Antibody variants against a bacterial DUF2200 domain-containing protein

Target sequence: MNQDDKMAQLTFATVYPLYVAKLARKNRSQAELDQVIQWLTGYSPAEIAAMKINPELTLESFFDQAPQMNPNRSLITGSICGVKVQKIQDPLVQNVRYLDKLVDNLYKGKSIEKVLFK

Starting antibody Fv: VH: EVQLVQSGAEVKKPGESLKISCKGSGYTFTNQNIGWVRQMPGKGLEWMGIINIVIGLLRYSPSFQGQVTISADKSITTAYLQWSSLKASDTAMYYCARFRRYSNPLEFYWGQGTLVTVSS VL: DIVMTQTPLSSPVTLGQPASISCRSSQSLYENLGIYMLSWLQQRPGQPPRLLIYKASNRYSGVPDRFSGSGAGTDFTLKISRVEAEDVGVYYCMQYLQHPFTFGGGTKVEIK

A model of the two together, with the target as the first chain:
Amino acid sequence: MNQDDKMAQLTFATVYPLYVAKLARKNRSQAELDQVIQWLTGYSPAEIAAMKINPELTLESFFDQAPQMNPNRSLITGSICGVKVQKIQDPLVQNVRYLDKLVDNLYKGKSIEKVLFK
Amino acid sequence: EVQLVQSGAEVKKPGESLKISCKGSGYTFTNQNIGWVRQMPGKGLEWMGIINIVIGLLRYSPSFQGQVTISADKSITTAYLQWSSLKASDTAMYYCARFRRYSNPLEFYWGQGTLVTVSS
Amino acid sequence: DIVMTQTPLSSPVTLGQPASISCRSSQSLYENLGIYMLSWLQQRPGQPPRLLIYKASNRYSGVPDRFSGSGAGTDFTLKISRVEAEDVGVYYCMQYLQHPFTFGGGTKVEIK
């Protein structure tokens, strides 16, 4: 199993609190994280609330069952962990890194409006 | 080897309940999305909904929301399609399908079908 | 919901001649990385459907090379370069870009 496959097997319940903790260090809220997730995936707030506590929901399953991935996610560019997101060749891995990059943009101080390209 | 084995054909009367099954095997990942597809006699394919057997996350196509119940039992890797009160218009072939949107090559495997006939 | 429209409804073809099936979606099926989330399925008489093409143009394992898929955006085509007797059946396009997944109405290929 290569590194990209291992990343897709991480669970949403594992990564969600890591995002919350990262954002909290910069006084960014869980509500802003949830807005990012809703924008990217089309999930409702109720769905996010249920999914973030499900220990068996992998990131692959999370993206597989997303109602509608936002078509404007292709506007997300730049690097996360040394990798340019627009150059990632696996569609699932790219969607995972899109989420990472949106969270990183919040962490770096961008307003929610700019993060969501409004 | 991915295999989907559906329960046998059913002949029912209007107003009766029914639960048909789709048992999967040969699956090596926890992502076990099973879709249900209706094919009315002489008609095309209609996506009814999808369930992840492991986590129970499900989504209905709007025209089927409230018309059928999709469920699963992960302990026996089985998805179900259920009616509380059958109508003659429910007469159709029902397929289950294993679907994994981001797989490469695409995992899209079909069960053999379950014929449901509803008549007086 | 994304509406999928197939033409023609019926395609009678002489053995050994080509067949071409069109599928149009009500919105772009673009996912990312040049990938379109469209599949083509074949349903032979009395059988469940089987996958022929995924990502608009990728032939599934074991599918003869006389089958090819093409297209982008909202317009997609399945071609059979030389129709054989075993190709008789109904062909469906299906989008899997967003839920609910939706099928085209089907195209019946038959030998005339």

The site was rich in acidic side chains. Heavy-chain Arg59, Lys74 and Arg100 formed salt bridges with target Glu47, Glu56 and Glu60, respectively, and several heavy-chain residues gathered around target Asp64 and Gln65. The light chain reached target Pro67, Gln68, Arg73 and the stretch from Ile88 to Asn95.

All structures were generated by modelling, and binding effects were predicted from them rather than measured. Numbering is sequential along each chain. Each variant was built on the best design so far, called the reference.

1. Heavy-chain Tyr102 to Ile was paired with light-chain Asn32 to Phe. The tyrosine, in CDR-H3, had rested against target Phe63, Asp64, Pro91 and Leu92 and hydrogen-bonded to Asn95. The asparagine, in CDR-L1, had contacted target Pro91 and Gln94. Computed against the reference, the pair was strongly negative for binding. No reliable bound arrangement emerged, so neither replacement could be singled out.

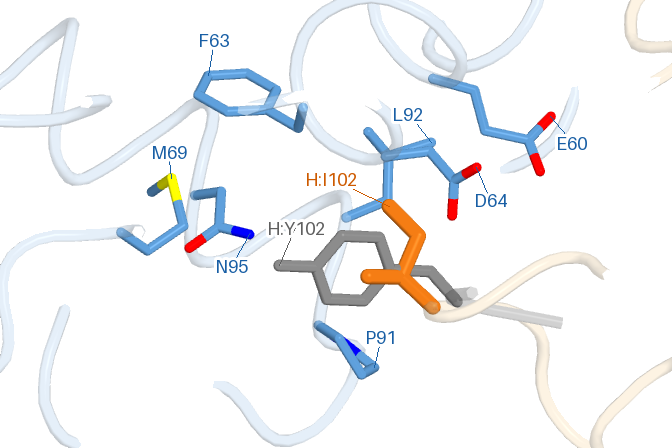
Heavy-chain Tyr102 to Ile, with the old side chain gray, the new one orange and target residues, including Phe63, Pro91 and Asn95, blue. These views use one predicted model apiece and draw its polar contacts as dashes; the discussion ignores those that don't recur across predictions.

2. Heavy-chain Ile55 to Thr came with heavy-chain Phe108 to Leu. The isoleucine, in CDR-H2, had lain against target Asn54, Glu56 and Leu57, while the phenylalanine, in CDR-H3, had no lasting contact. As far as predicted binding went, the pair was beneficial, and it became the reference. The threonine kept those contacts and added a backbone hydrogen bond to target Asn54, while the leucine stayed off the target. A polar residue may have suited this loop, though neither replacement was tested alone.

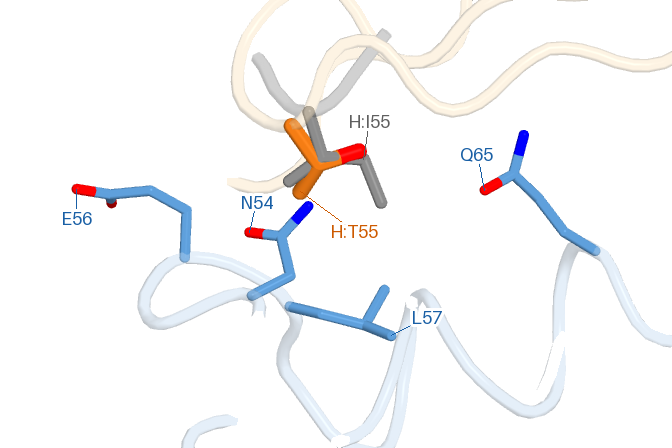
Heavy-chain Ile55 to Thr, with target Asn54, Glu56 and Leu57.

3. Heavy-chain Arg100 to Gly changed the CDR-H3 residue that paired with target Glu60. The glycine form was predicted to perform worse than the reference. The salt bridge vanished, the glycine only grazed target Asp64, and heavy-chain Tyr102 lost contact with target Pro91 and Leu92. A substantial side chain here probably helped to seat the loop.

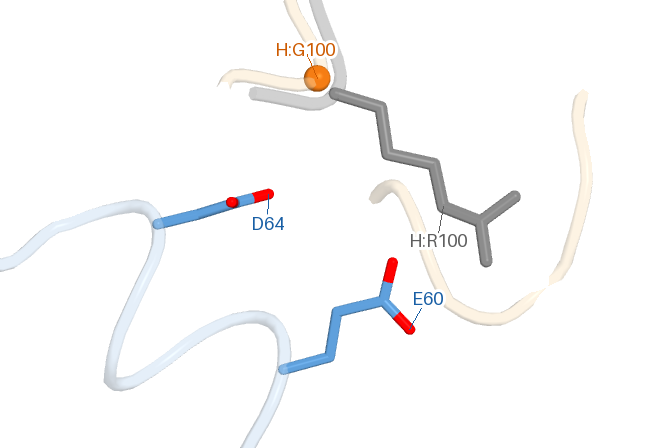
Heavy-chain Arg100 to Gly, with target Glu60 and Asp64.

4. Heavy-chain Asn31 to Tyr and Arg100 to Tyr were combined with light-chain Glu31 to Arg. The asparagine had brushed target Ser61, the arginine had paired with Glu60, and the glutamate had bonded to Arg73 and Asn95. The computed effect on binding, relative to the reference, was strongly negative. The complex could not be placed reliably. Repulsion between the new arginine and target Arg73 was one plausible contributor.

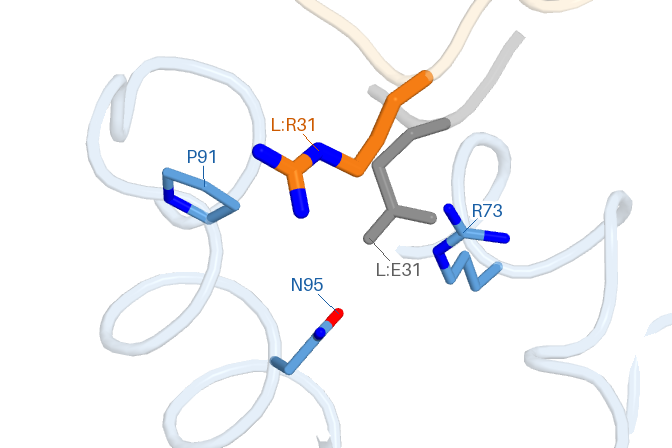
Light-chain Glu31 to Arg, with target Arg73, Pro91 and Asn95.

5. The heavy chain received Ile50 to Phe, Arg59 to Gly and Arg100 to Phe. The isoleucine had made no stable contact, and the arginines had paired with target Glu47 and Glu60. For predicted binding, the set was neutral, and the reference stayed. Both salt bridges went, but heavy-chain Phe50 met target Gln65, and heavy-chain Phe100 lay against target Glu60 and Asp64. New packing may have offset the lost charge pairs.

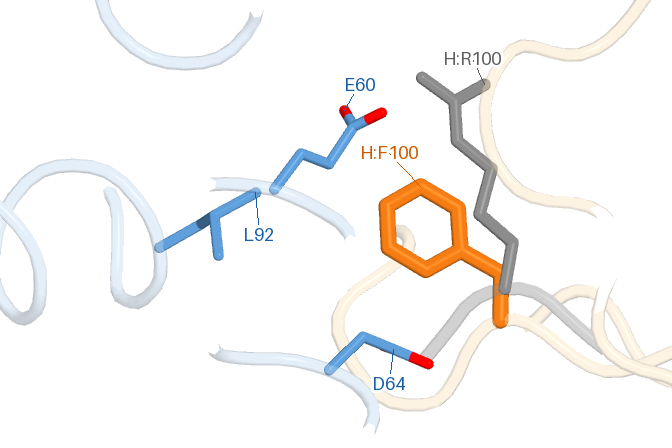
Heavy-chain Arg100 to Phe, with target Glu60, Asp64 and Leu92.

6. Heavy-chain Leu57 to Ile altered a CDR-H2 residue that touched target Met51 and Leu57 and bonded through its backbone to Gln65. In the model, this form performed on a par with the reference and was not kept. The isoleucine preserved those contacts and added packing against target Gln65, suggesting that either aliphatic shape fitted this hydrophobic patch.

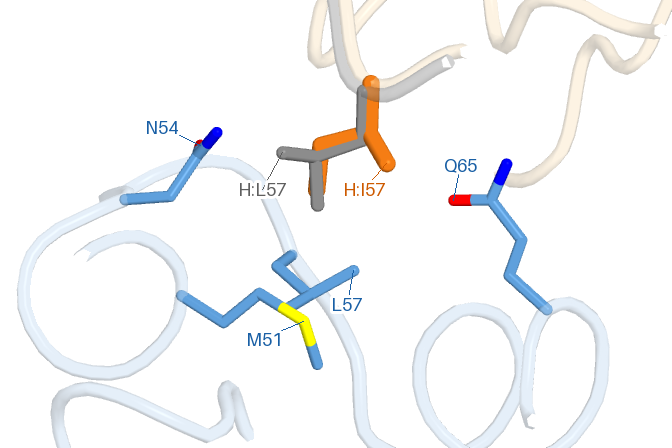
Heavy-chain Leu57 to Ile, with target Met51, Leu57 and Gln65.

7. Heavy-chain Asn33 to Gln and Thr55 to Asn accompanied light-chain Leu33 to Asn. The old residues had contacted, respectively, target Asp64, the loop around Asn54, and Ile88 through Pro91 plus Gln94. Computed against the reference, the set was positive for binding and was carried forward. Heavy-chain Gln33 kept the bond to target Asp64 and reached Gln65, which also gained hydrogen bonds from heavy-chain Asn52 and Asn55. Light-chain Asn33 traded broad packing for a bond to the backbone of target Gln89. The richer polar network probably helped, though the credit could not be divided.

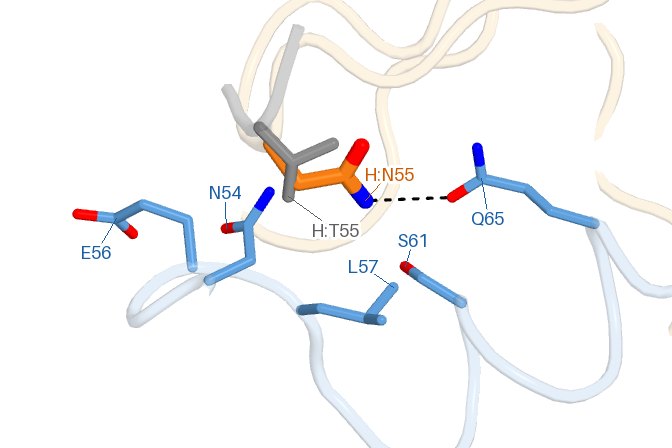
Heavy-chain Thr55 to Asn, with target Asn54, Glu56, Leu57 and Gln65.

8. Heavy-chain Gln33 to Phe and Asn52 to Tyr were joined by light-chain Glu31 to Trp. The old residues had bonded to target Asp64, Gln65 and Arg73, respectively. As far as modelled binding went, the set was detrimental. The tyrosine bonded to target Asp64, but the phenylalanine scarcely reached it, and the tryptophan lay against Arg73 without a salt bridge. Heavy-chain Asn31 also lost its hydrogen bonds. Aromatic bulk apparently substituted poorly for these polar contacts.

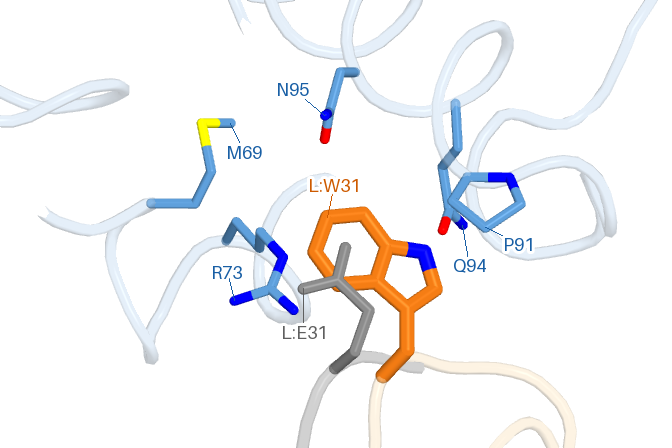
Light-chain Glu31 to Trp, with target Arg73, Pro91 and Asn95.

9. Heavy-chain Phe29 to Ser changed a CDR-H1 residue with no persistent target contact. The serine form was predicted to perform better than the reference and took its place. The serine only skimmed target Glu60, while heavy-chain Arg101 gained a salt bridge to target Asp64 and lost a bond to the Ala66 backbone. The serine's own contact did not explain the gain, which may have come from a shift in the loops.

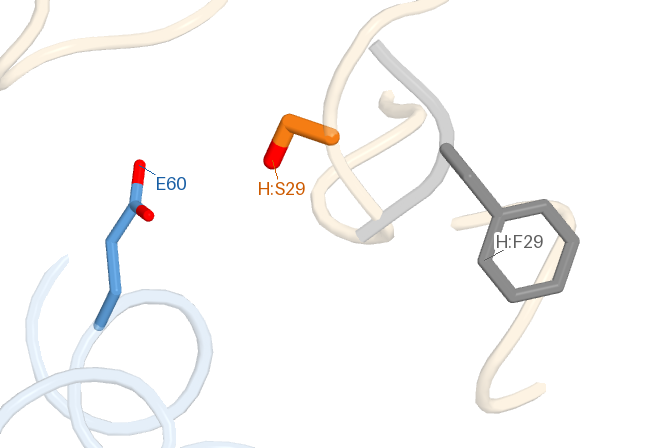
Heavy-chain Phe29 to Ser, with target Glu60.

10. Heavy-chain Asn31 to His came with heavy-chain Arg59 to Ile. The asparagine had hydrogen-bonded to target Glu60 and Asp64, and the arginine had engaged Glu47 and Pro67. Compared with the reference, the pair was negative for computed binding. The histidine bonded to target Ser61 and Asp64, and the isoleucine touched Gln65. Losing the hydrogen bond to target Glu60 and the salt bridges to Glu47 and Asp64 probably outweighed these contacts.

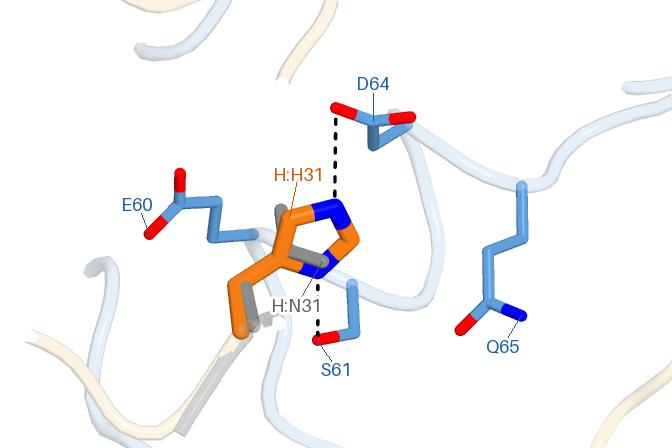
Heavy-chain Asn31 to His, with target Glu60, Ser61 and Asp64.

11. Heavy-chain Asn31 to Met changed only that CDR-H1 partner of target Glu60, Ser61 and Asp64. For predicted binding, the replacement was detrimental. The methionine touched all three but hydrogen-bonded to none, and heavy-chain Arg101 lost its salt bridge. The two target carboxylates seemed to need a hydrogen-bond donor, which methionine's side chain lacks.

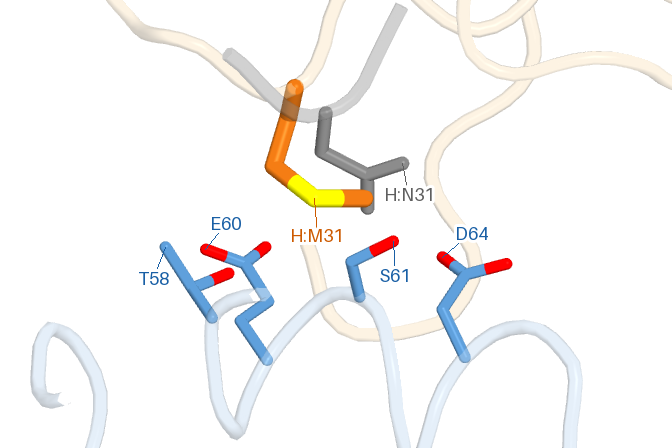
Heavy-chain Asn31 to Met, with target Glu60, Ser61 and Asp64.

12. Heavy-chain Thr30 to Ser was paired with light-chain Gln98 to Met. The threonine had grazed target Gln9 and Thr58, and the glutamine, in CDR-L3, had hydrogen-bonded to Gln68. This form was predicted to perform about as well as the reference, which stayed. The serine remained peripheral, and the methionine touched target Gln68 without the bond, suggesting that the bond contributed little.

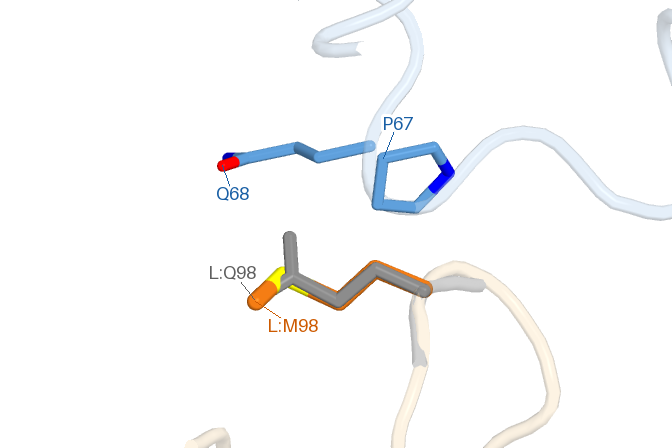
Light-chain Gln98 to Met, with target Pro67 and Gln68.

13. Heavy-chain Phe99 to Ser and Arg100 to Gly came with light-chain His99 to Val. The phenylalanine had brushed target Asp64, the arginine had paired with Glu60, and the histidine had rested on Pro67. Computed against the reference, the set was strongly negative for binding. The valine kept only a backbone bond to target Pro67, the serine made no stable contact, and the salt bridges to target Glu60 and Asp64 disappeared. The other replacements may have compounded the cost of glycine seen in variant 3.

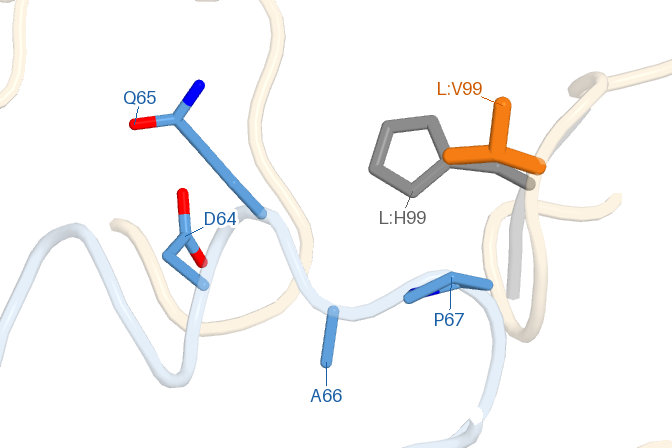
Light-chain His99 to Val, with target Asp64 through Pro67.

14. Heavy-chain Asn31 to Arg accompanied heavy-chain Tyr102 to Phe. The asparagine had bonded to target Glu60 and Asp64, and the tyrosine to Asn95. As far as predicted binding went, the pair was severely detrimental. The arginine formed a salt bridge with target Glu60 but left Asp64, which also lost its salt bridge to heavy-chain Arg101. The phenylalanine kept most of the ring's packing but lost target Leu92 and Asn95. Either the longer side chain or the missing hydroxyl, or both, could have been responsible.

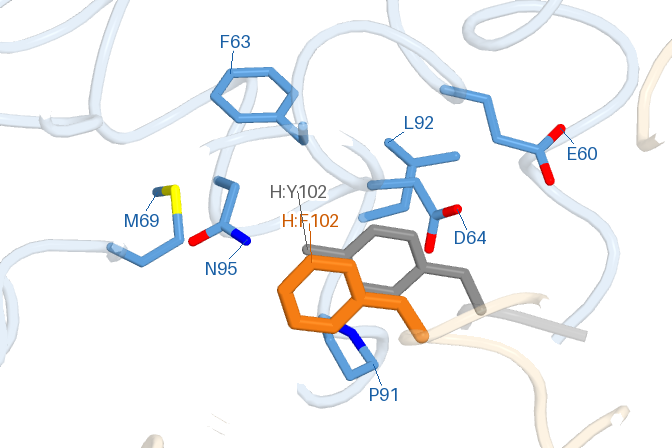
Heavy-chain Tyr102 to Phe, with target Phe63, Pro91, Leu92 and Asn95.

The best design overall was variant 9: VH: EVQLVQSGAEVKKPGESLKISCKGSGYTSTNQQIGWVRQMPGKGLEWMGIINIVNGLLRYSPSFQGQVTISADKSITTAYLQWSSLKASDTAMYYCARFRRYSNPLELYWGQGTLVTVSS VL: DIVMTQTPLSSPVTLGQPASISCRSSQSLYENNGIYMLSWLQQRPGQPPRLLIYKASNRYSGVPDRFSGSGAGTDFTLKISRVEAEDVGVYYCMQYLQHPFTFGGGTKVEIK

It carried heavy-chain Phe29 to Ser, Asn33 to Gln, Ile55 to Asn (by way of Thr) and Phe108 to Leu, with light-chain Leu33 to Asn. Its predicted binding was far better than that of the starting design.

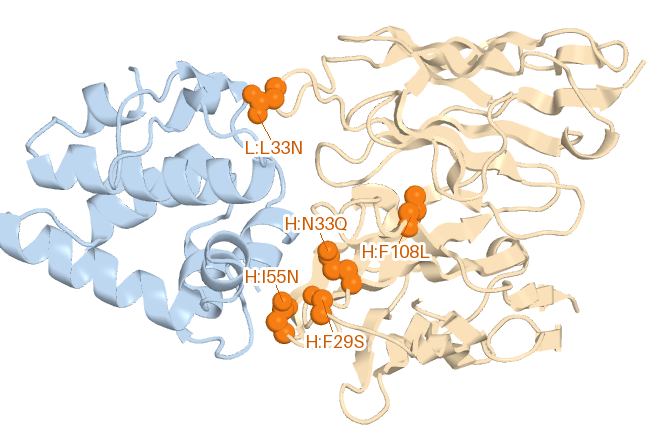
The final complex, with the target pale blue, the binder pale orange and side chains that differ from the start as orange spheres.

The predictions favored a polar network centered on target Glu60, Asp64 and Gln65, supplied by amides at heavy-chain 31, 33, 52 and 55 and arginines at heavy-chain 100 and 101. Beside it, they favored heavy-chain Tyr102, with its ring against target Phe63 and Pro91 and a hydrogen bond to Asn95. The best design also set light-chain Glu31 opposite target Arg73, light-chain Asn33 along the target backbone at Ile88 and Gln89, and a small serine at heavy-chain 29.

Leucine and isoleucine served about equally at heavy-chain 57, and losing two salt bridges was tolerated when new aromatic packing came with it. The clearest things to avoid were glycine at heavy-chain 100 and methionine at heavy-chain 31, each tested alone. With less certainty, because the replacements came in groups, the predictions also disfavored replacing heavy-chain Tyr102, removing the negative charge at light-chain 31, and putting bulky side chains into the amide network.